Mutating a Nanobody Against a Pseudomonas Monooxygenase Family Protein

A phenylalanine, with an arginine a few residues to either side, marks the helical face of the target considered here, an antibiotic biosynthesis monooxygenase family protein from Pseudomonas. The binder was a 120-residue nanobody. Nothing was measured in a laboratory: the structures were predicted, and each effect was judged from the model's assessment of the interface.

Target sequence: MIIEVADIEVAAERQEEFAKAIVRGVETVISKADGYQGYQVLHGIESPGRFLLQIKWKTLENHTVDFRQSEAFSEWRSIVGPFFLRPPIVEHFSVIS

Starting nanobody: DVQLVESGGGLVQPGGSLRLSCAASGDLSRNYLMGWYRQAPGKQRELVATINAKGKTFYADSVKGRFTISRDNAKNTVYLQMNSLRPEDTAVYYCNADGLGKRRRFADYWGQGTLVTVSS

A model of the two together, with the target as the first chain:
Amino acid sequence: MIIEVADIEVAAERQEEFAKAIVRGVETVISKADGYQGYQVLHGIESPGRFLLQIKWKTLENHTVDFRQSEAFSEWRSIVGPFFLRPPIVEHFSVIS
Amino acid sequence: DVQLVESGGGLVQPGGSLRLSCAASGDLSRNYLMGWYRQAPGKQRELVATINAKGKTFYADSVKGRFTISRDNAKNTVYLQMNSLRPEDTAVYYCNADGLGKRRRFADYWGQGTLVTVSS
């Protein structure tokens, strides 16, 4: 099991709109992907335009190959991509505890 | 790094056609999702179309049946054929590449944009 972490920056004045969009994008699109095992969205307290999207994947390739090369990824980008001020930083972690 | 340069924009009458091109300086055959977005004055940028490395396409509802995205990986080029153009298609069109960049980090590249004006 792997945790994807996407560090996203949006305009602060769009934070409420984005919070709704990212939740909808996960629940309607990413949640149907093979290997999806859950998510959490964190909203920056010190930086109101900063969000962390955390997704559990069964395998790394479920995200980096299967999802990223799917038609669903395009649908995801249509929902959230317009908000990005800069490319999100996307990394993967294994869980220790 | 990848650089994206759009071309093919211009002034066209309603019902006309244009073909946009996006030339990339990098190898587009790696798992890059390529796409076109557009932004009209005073509006938010919106997705128009995407094409993945395997040639699978996605279109916004507003352009389905009128626009066609294609890619030529040998030429590192993505195209947007726009038919039956309408005044509401007037926008700056941006090319986008999203995928696994150097050092196995995901990267999201944008071109400078090309203006499409649909007006009589």

Numbering runs sequentially along each chain and follows no antibody scheme. The phenylalanine, F73, lay against nanobody L33 and D98, and the arginines, R68 and R77, formed salt bridges with CDR3. Each mutant was made from, and compared with, the best design up to that point, called the reference. All mutations were in the nanobody.

1. A107V enlarged a CDR3 residue that had no stable contact with the target. Predicted affinity increased, and the mutant became the reference. The valine made no stable contact either, and framework Q44 lost its packing against target R14, so the contacts did not explain the gain.

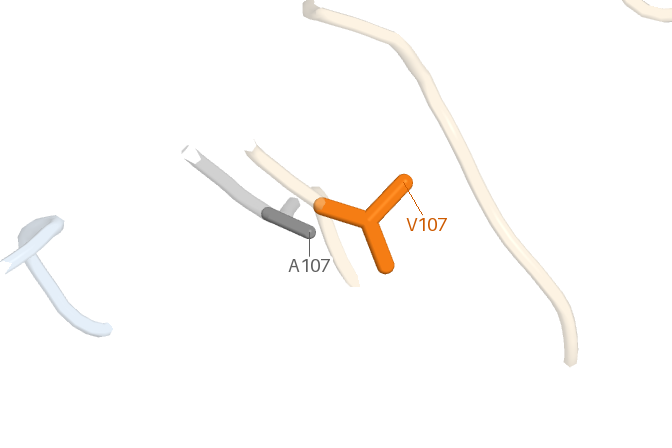
A107V, with no target residue near enough to draw; close-ups show the old side chain in gray, the new one in orange and target residues in blue. In every panel, a dashed line is a polar contact in that particular model; the text counts only contacts that most of the models share.

2. L33F put an aromatic ring in place of the CDR1 leucine that rested against target F73. Predicted affinity decreased sharply. The model could not place the mutant reliably, perhaps because a rigid ring fitted poorly in the space the leucine had filled.

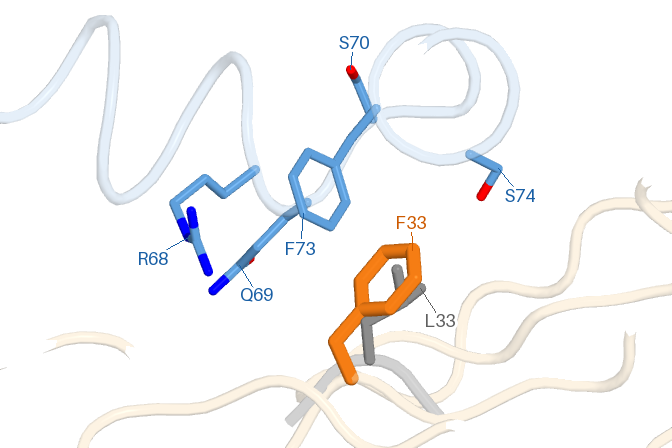
L33F beside target R68, Q69, S70, F73 and S74.

3. F106D replaced the CDR3 phenylalanine that nestled among target H63, T64, R68, V90 and H92. A large decrease in predicted affinity followed, and no dependable binding mode emerged. A small, charged aspartate probably could not cover this patch, and would be costly to bury there.

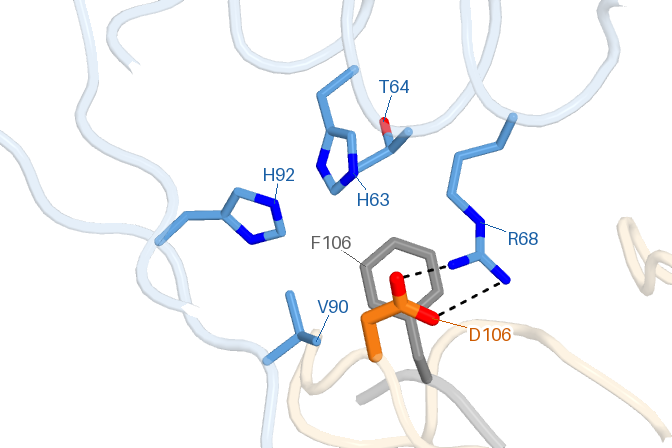
F106D among target H63, T64, R68, V90 and H92.

4. T50S and F58Y were made together in CDR2, where T50 touched and hydrogen-bonded to target S74, and F58 lay across S74 and E75. Predicted affinity decreased. S50 kept the hydrogen bond but not the packing, Y58 kept the old ring's contacts, and nanobody R105 lost its packing against target E91. The missing threonine methyl may have mattered, but the effects of the two mutations could not be separated.

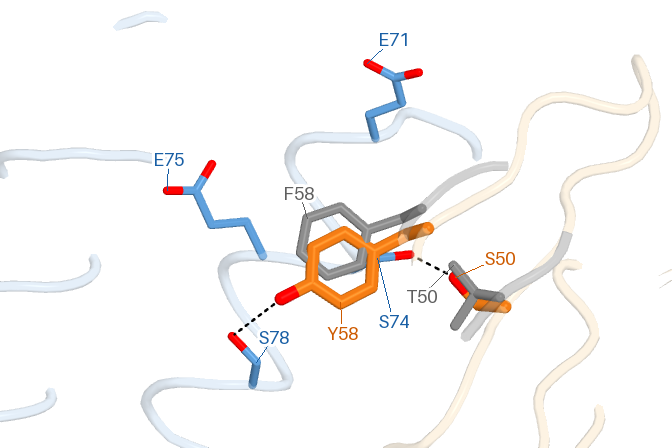
T50S and F58Y with target E71, S74, E75 and S78.

5. F58Q exchanged the ring lying on target S74 and E75 for a flexible amide. The mutant showed a steep decrease in predicted affinity and could not be positioned with confidence. The helix surface seemed to need a broad, flat partner.

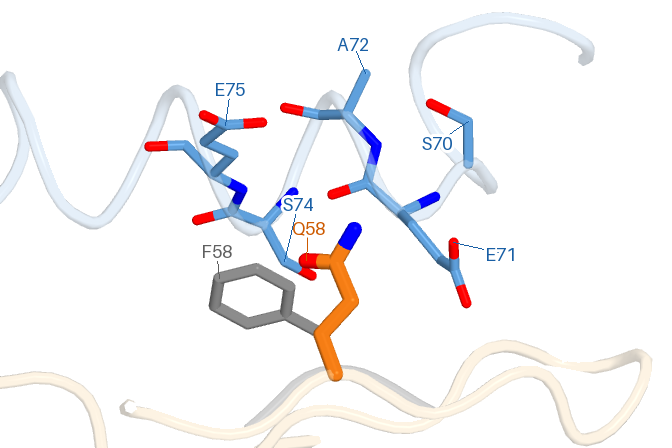
F58Q, overlaid on the earlier design's pose, with target S70, E71, A72, S74 and E75.

6. F58H offered the same target residues, S74 and E75, a smaller and more polar ring. Predicted affinity decreased, though less than with glutamine. The binding mode was again uncertain, but histidine may have preserved part of the flat contact.

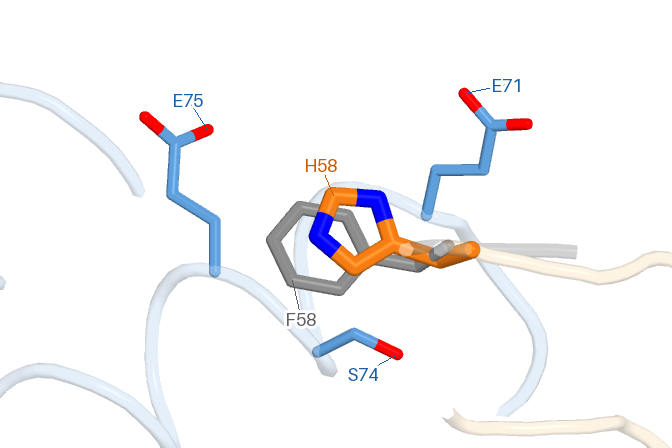
F58H near target E71, S74 and E75.

7. F58T substituted a short, branched side chain for the ring over target S74 and E75. The result was a large decrease in predicted affinity. No reliable complex was obtained; threonine was probably too short to cover the helix.

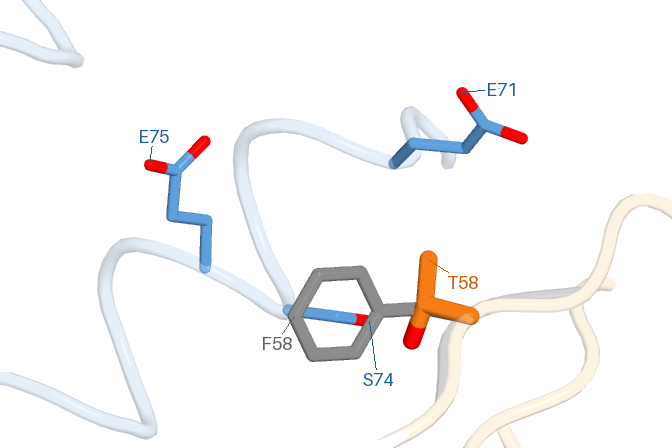
F58T, overlaid on the earlier design's pose, with target E71, S74 and E75.

8. L100M altered a CDR3 residue that only grazed target T64. Predicted affinity was essentially unchanged, and the reference was kept. Methionine found no lasting contact, and nanobody R105 lost its packing against target E91. Position 100 appeared to be peripheral.

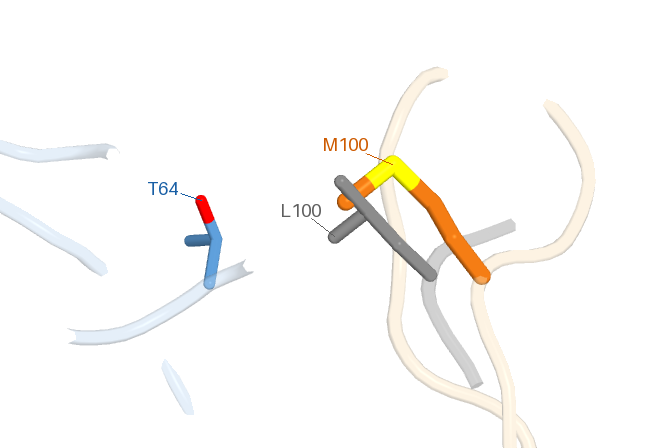
L100M next to target T64.

9. K102R conserved the positive charge of a CDR3 residue with no regular partner on the target. It made no appreciable difference to predicted affinity and was not adopted. The arginine also stayed clear of the target, which probably explained the indifference.

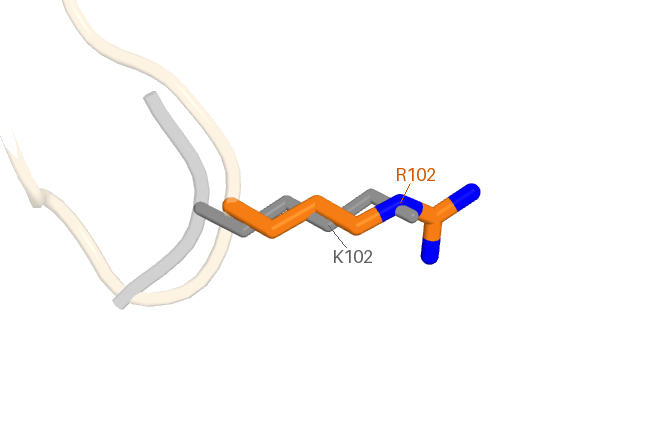
K102R, with no target residue close enough to show.

10. R105N replaced the CDR3 arginine that lay against target E91 and formed a salt bridge with it. Predicted affinity decreased greatly, and the model settled on no trustworthy arrangement. Asparagine lacks both the charge and the reach of arginine, so this link to the target's strand was probably broken.

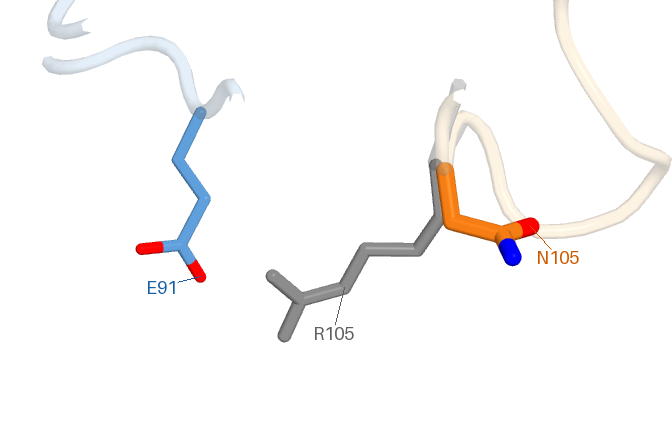
R105N opposite target E91.

11. Y32D and F58W were combined. Y32, in CDR1, had no persistent target contact, while F58 covered target S74 and E75. Predicted affinity increased, and this double mutant became the reference. D32 formed a salt bridge with target R68, and W58 lay on S74 and S78 while hydrogen-bonding to E75. Nanobody R30 gained a hydrogen bond to the target T64 backbone, although this brought it near the like charge of R68, and nanobody Y37 met target G81. Nanobody Q44 and F106 lost contact with target P82 and H63, respectively. Both the new charge pair and the larger ring were plausible contributors, but this mutant could not apportion the credit.

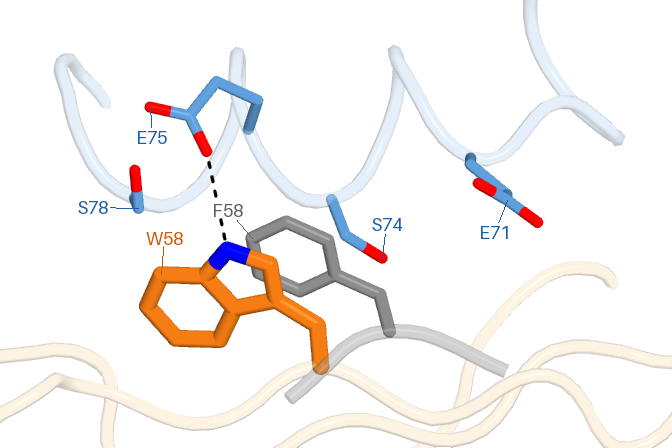
F58W with target E71, S74, E75 and S78.

12. W58Y changed the tryptophan that spanned target S74 and S78 and hydrogen-bonded to E75. Predicted affinity decreased. Tyrosine touched all these residues, but its hydrogen bond went to S78 instead. The larger indole, with an NH that can donate to a glutamate, apparently suited the site better.

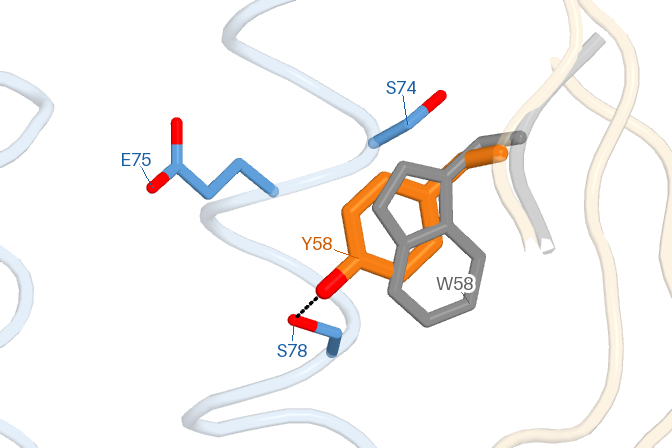
W58Y against target S74, E75 and S78.

13. G99V added a side chain to a CDR3 glycine that just brushed target R68. This brought a decrease in predicted affinity. Valine gained no stable contact, nanobody K56 lost its salt bridge to target E71, and nanobody F106 parted from target H92. A branched residue may have distorted a loop that relied on glycine's flexibility.

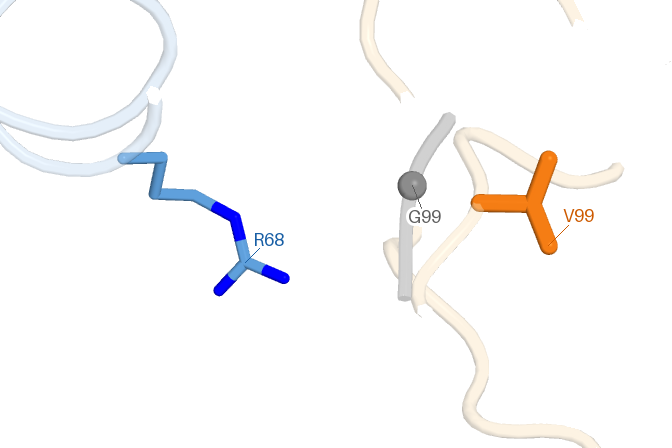
G99V beside target R68.

14. L33Y placed a phenol ring where leucine met target F73. Predicted affinity decreased. Tyrosine touched both F73 and R77, but the salt bridge from nanobody K56 to target E71 disappeared, and nanobody R30 moved away from target R68. As with phenylalanine, the extra bulk may have disturbed the fit around it.

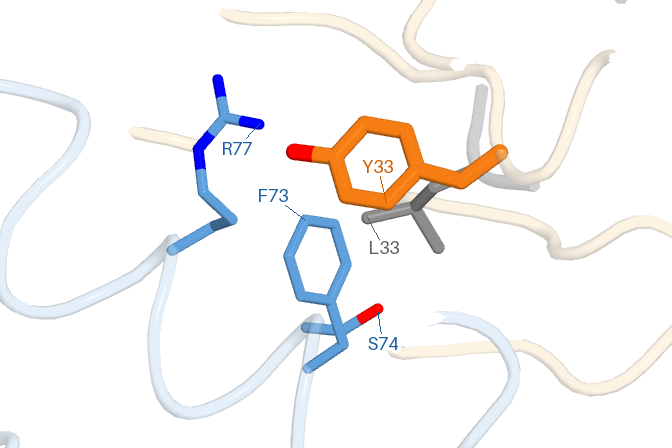
L33Y with target F73, S74 and R77.

15. D32S removed the CDR1 carboxylate that paired with target R68. Predicted affinity decreased markedly. Serine had no lasting contact, nanobody R30 left R68 and lost its hydrogen bond to the target T64 backbone, and nanobody Y37 lost touch with target P82. The aspartate probably both held R68 and offset the repulsion between the two arginines.

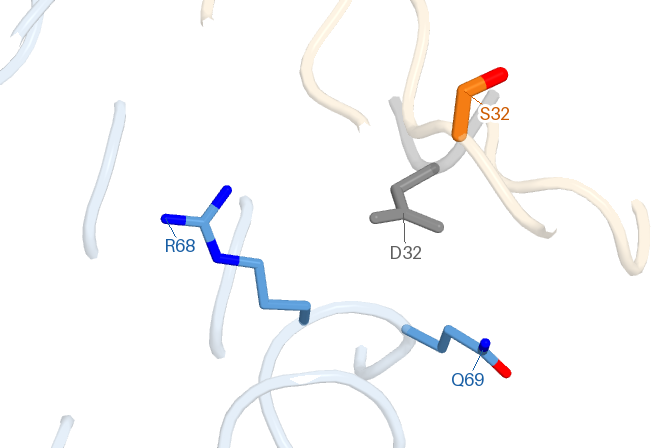
D32S near target R68 and Q69.

16. W58S cut back the side chain that covered target S74 and S78 and bonded to E75. The decrease in predicted affinity was large. Serine made no stable contact; nanobody L33 picked up target S74 and R77, while nanobody L47 lost R77. This rearrangement apparently could not replace the ring.

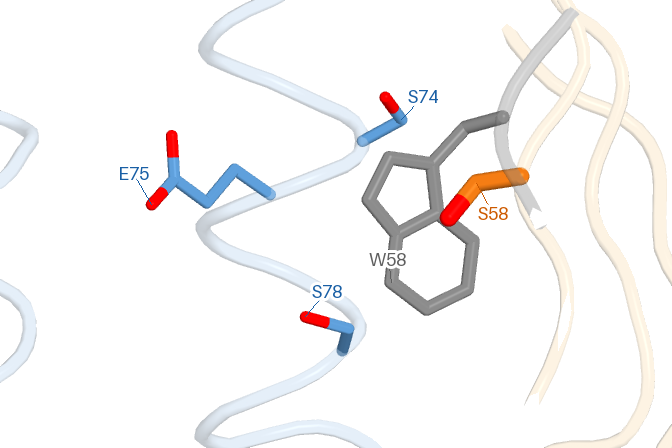
W58S with target S74, E75 and S78.

17. N52Q lengthened a CDR2 amide that was in only light contact with target Q69 and S70. Predicted affinity stayed about level, so the reference stood. Glutamine hydrogen-bonded to the S70 backbone, but a bond to a group otherwise free to bind water often brings little net gain.

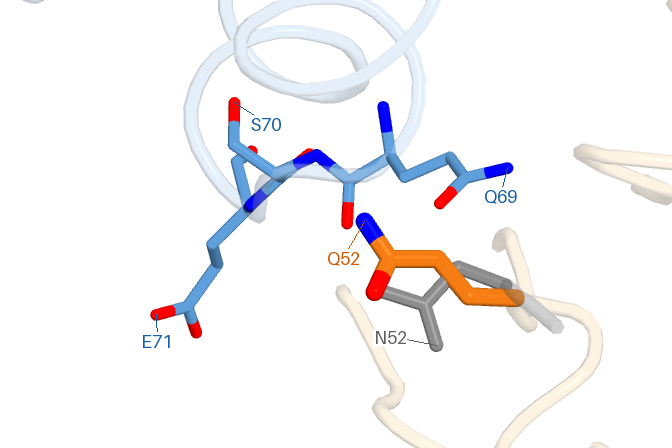
N52Q alongside target Q69, S70 and E71.

18. D108N neutralized a CDR3 aspartate that formed a salt bridge with target R77 and lay against P87. Predicted affinity increased, making this mutant the reference. N108 kept the P87 contact without the salt bridge. The nanobody G99 backbone gained a hydrogen bond to target R68, while nanobody D98 lost its bridge to R68 and kept the one to R77. A second acid near R77 may have been redundant, and removing it may have let the loop settle differently.

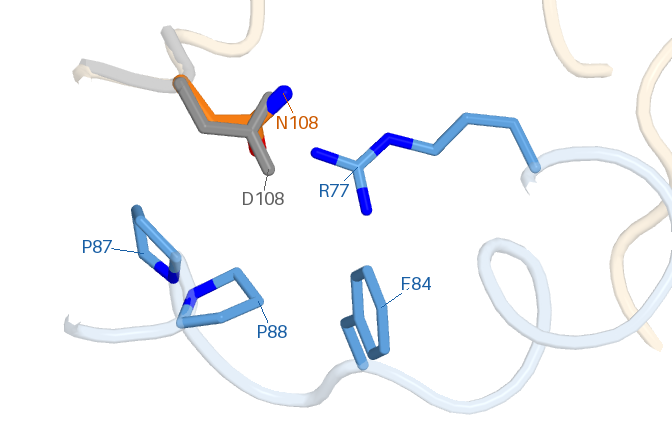
D108N with target R77, F84, P87 and P88.

19. N52T introduced a branched side chain where asparagine skimmed target Q69, S70 and E71. Predicted affinity decreased steeply. Threonine only grazed S70 and S74. Nanobody D98 regained its bridge to target R68, but the G99 hydrogen bond to R68 was lost, as was the contact of nanobody F106 with target V90. Since glutamine was tolerated, branching next to the backbone may have been the problem, though the local contacts hardly explained so large an effect.

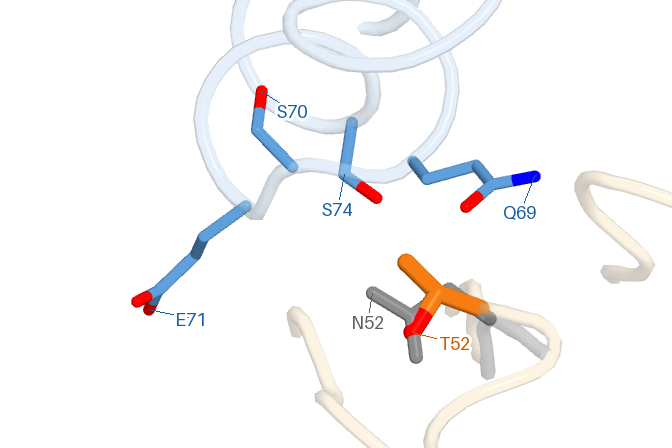
N52T near target Q69, S70, E71 and S74.

The best design was mutant 18, which carried Y32D, F58W, A107V and D108N. Its predicted affinity was far higher than that of the starting nanobody, although the modelled interface was only moderately confident.

Final nanobody: DVQLVESGGGLVQPGGSLRLSCAASGDLSRNDLMGWYRQAPGKQRELVATINAKGKTWYADSVKGRFTISRDNAKNTVYLQMNSLRPEDTAVYYCNADGLGKRRRFVNYWGQGTLVTVSS

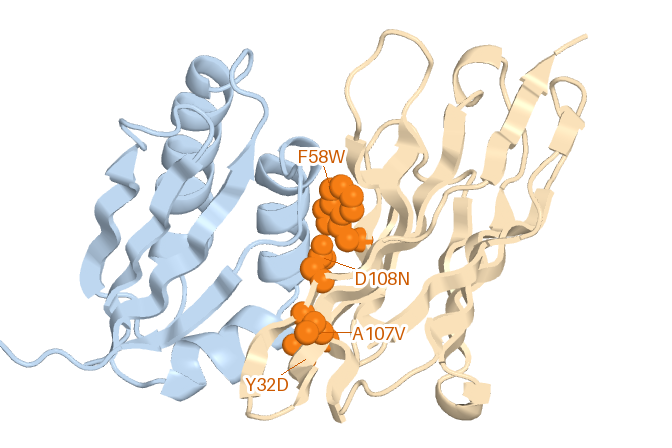
The final complex, with the target in pale blue, the nanobody in pale orange and side chains that differ from the start as orange spheres.

The predictions favored a large aromatic residue at nanobody position 58, best of all tryptophan, over target S74, E75 and S78. They also favored phenylalanine at 106 against target T64, R68, V90 and H92, and leucine at 33 against F73. Opposite charges completed the core: nanobody D32 for target R68, and R105 for E91. The D98 bridge to target R77, the K56 bridge to E71 and the framework contacts around P82 were present in the final model but were never tested by mutating those residues.

Valine at nanobody position 107 and neutral asparagine at 108 were preferred, for less obvious reasons, while 100 and 102 tolerated conservative changes. The computed results argued against small or non-aromatic residues at 58, aromatic rings at 33, an acid at 106, loss of charge at 32 or 105, and side chains branched next to the backbone at 52 or 99.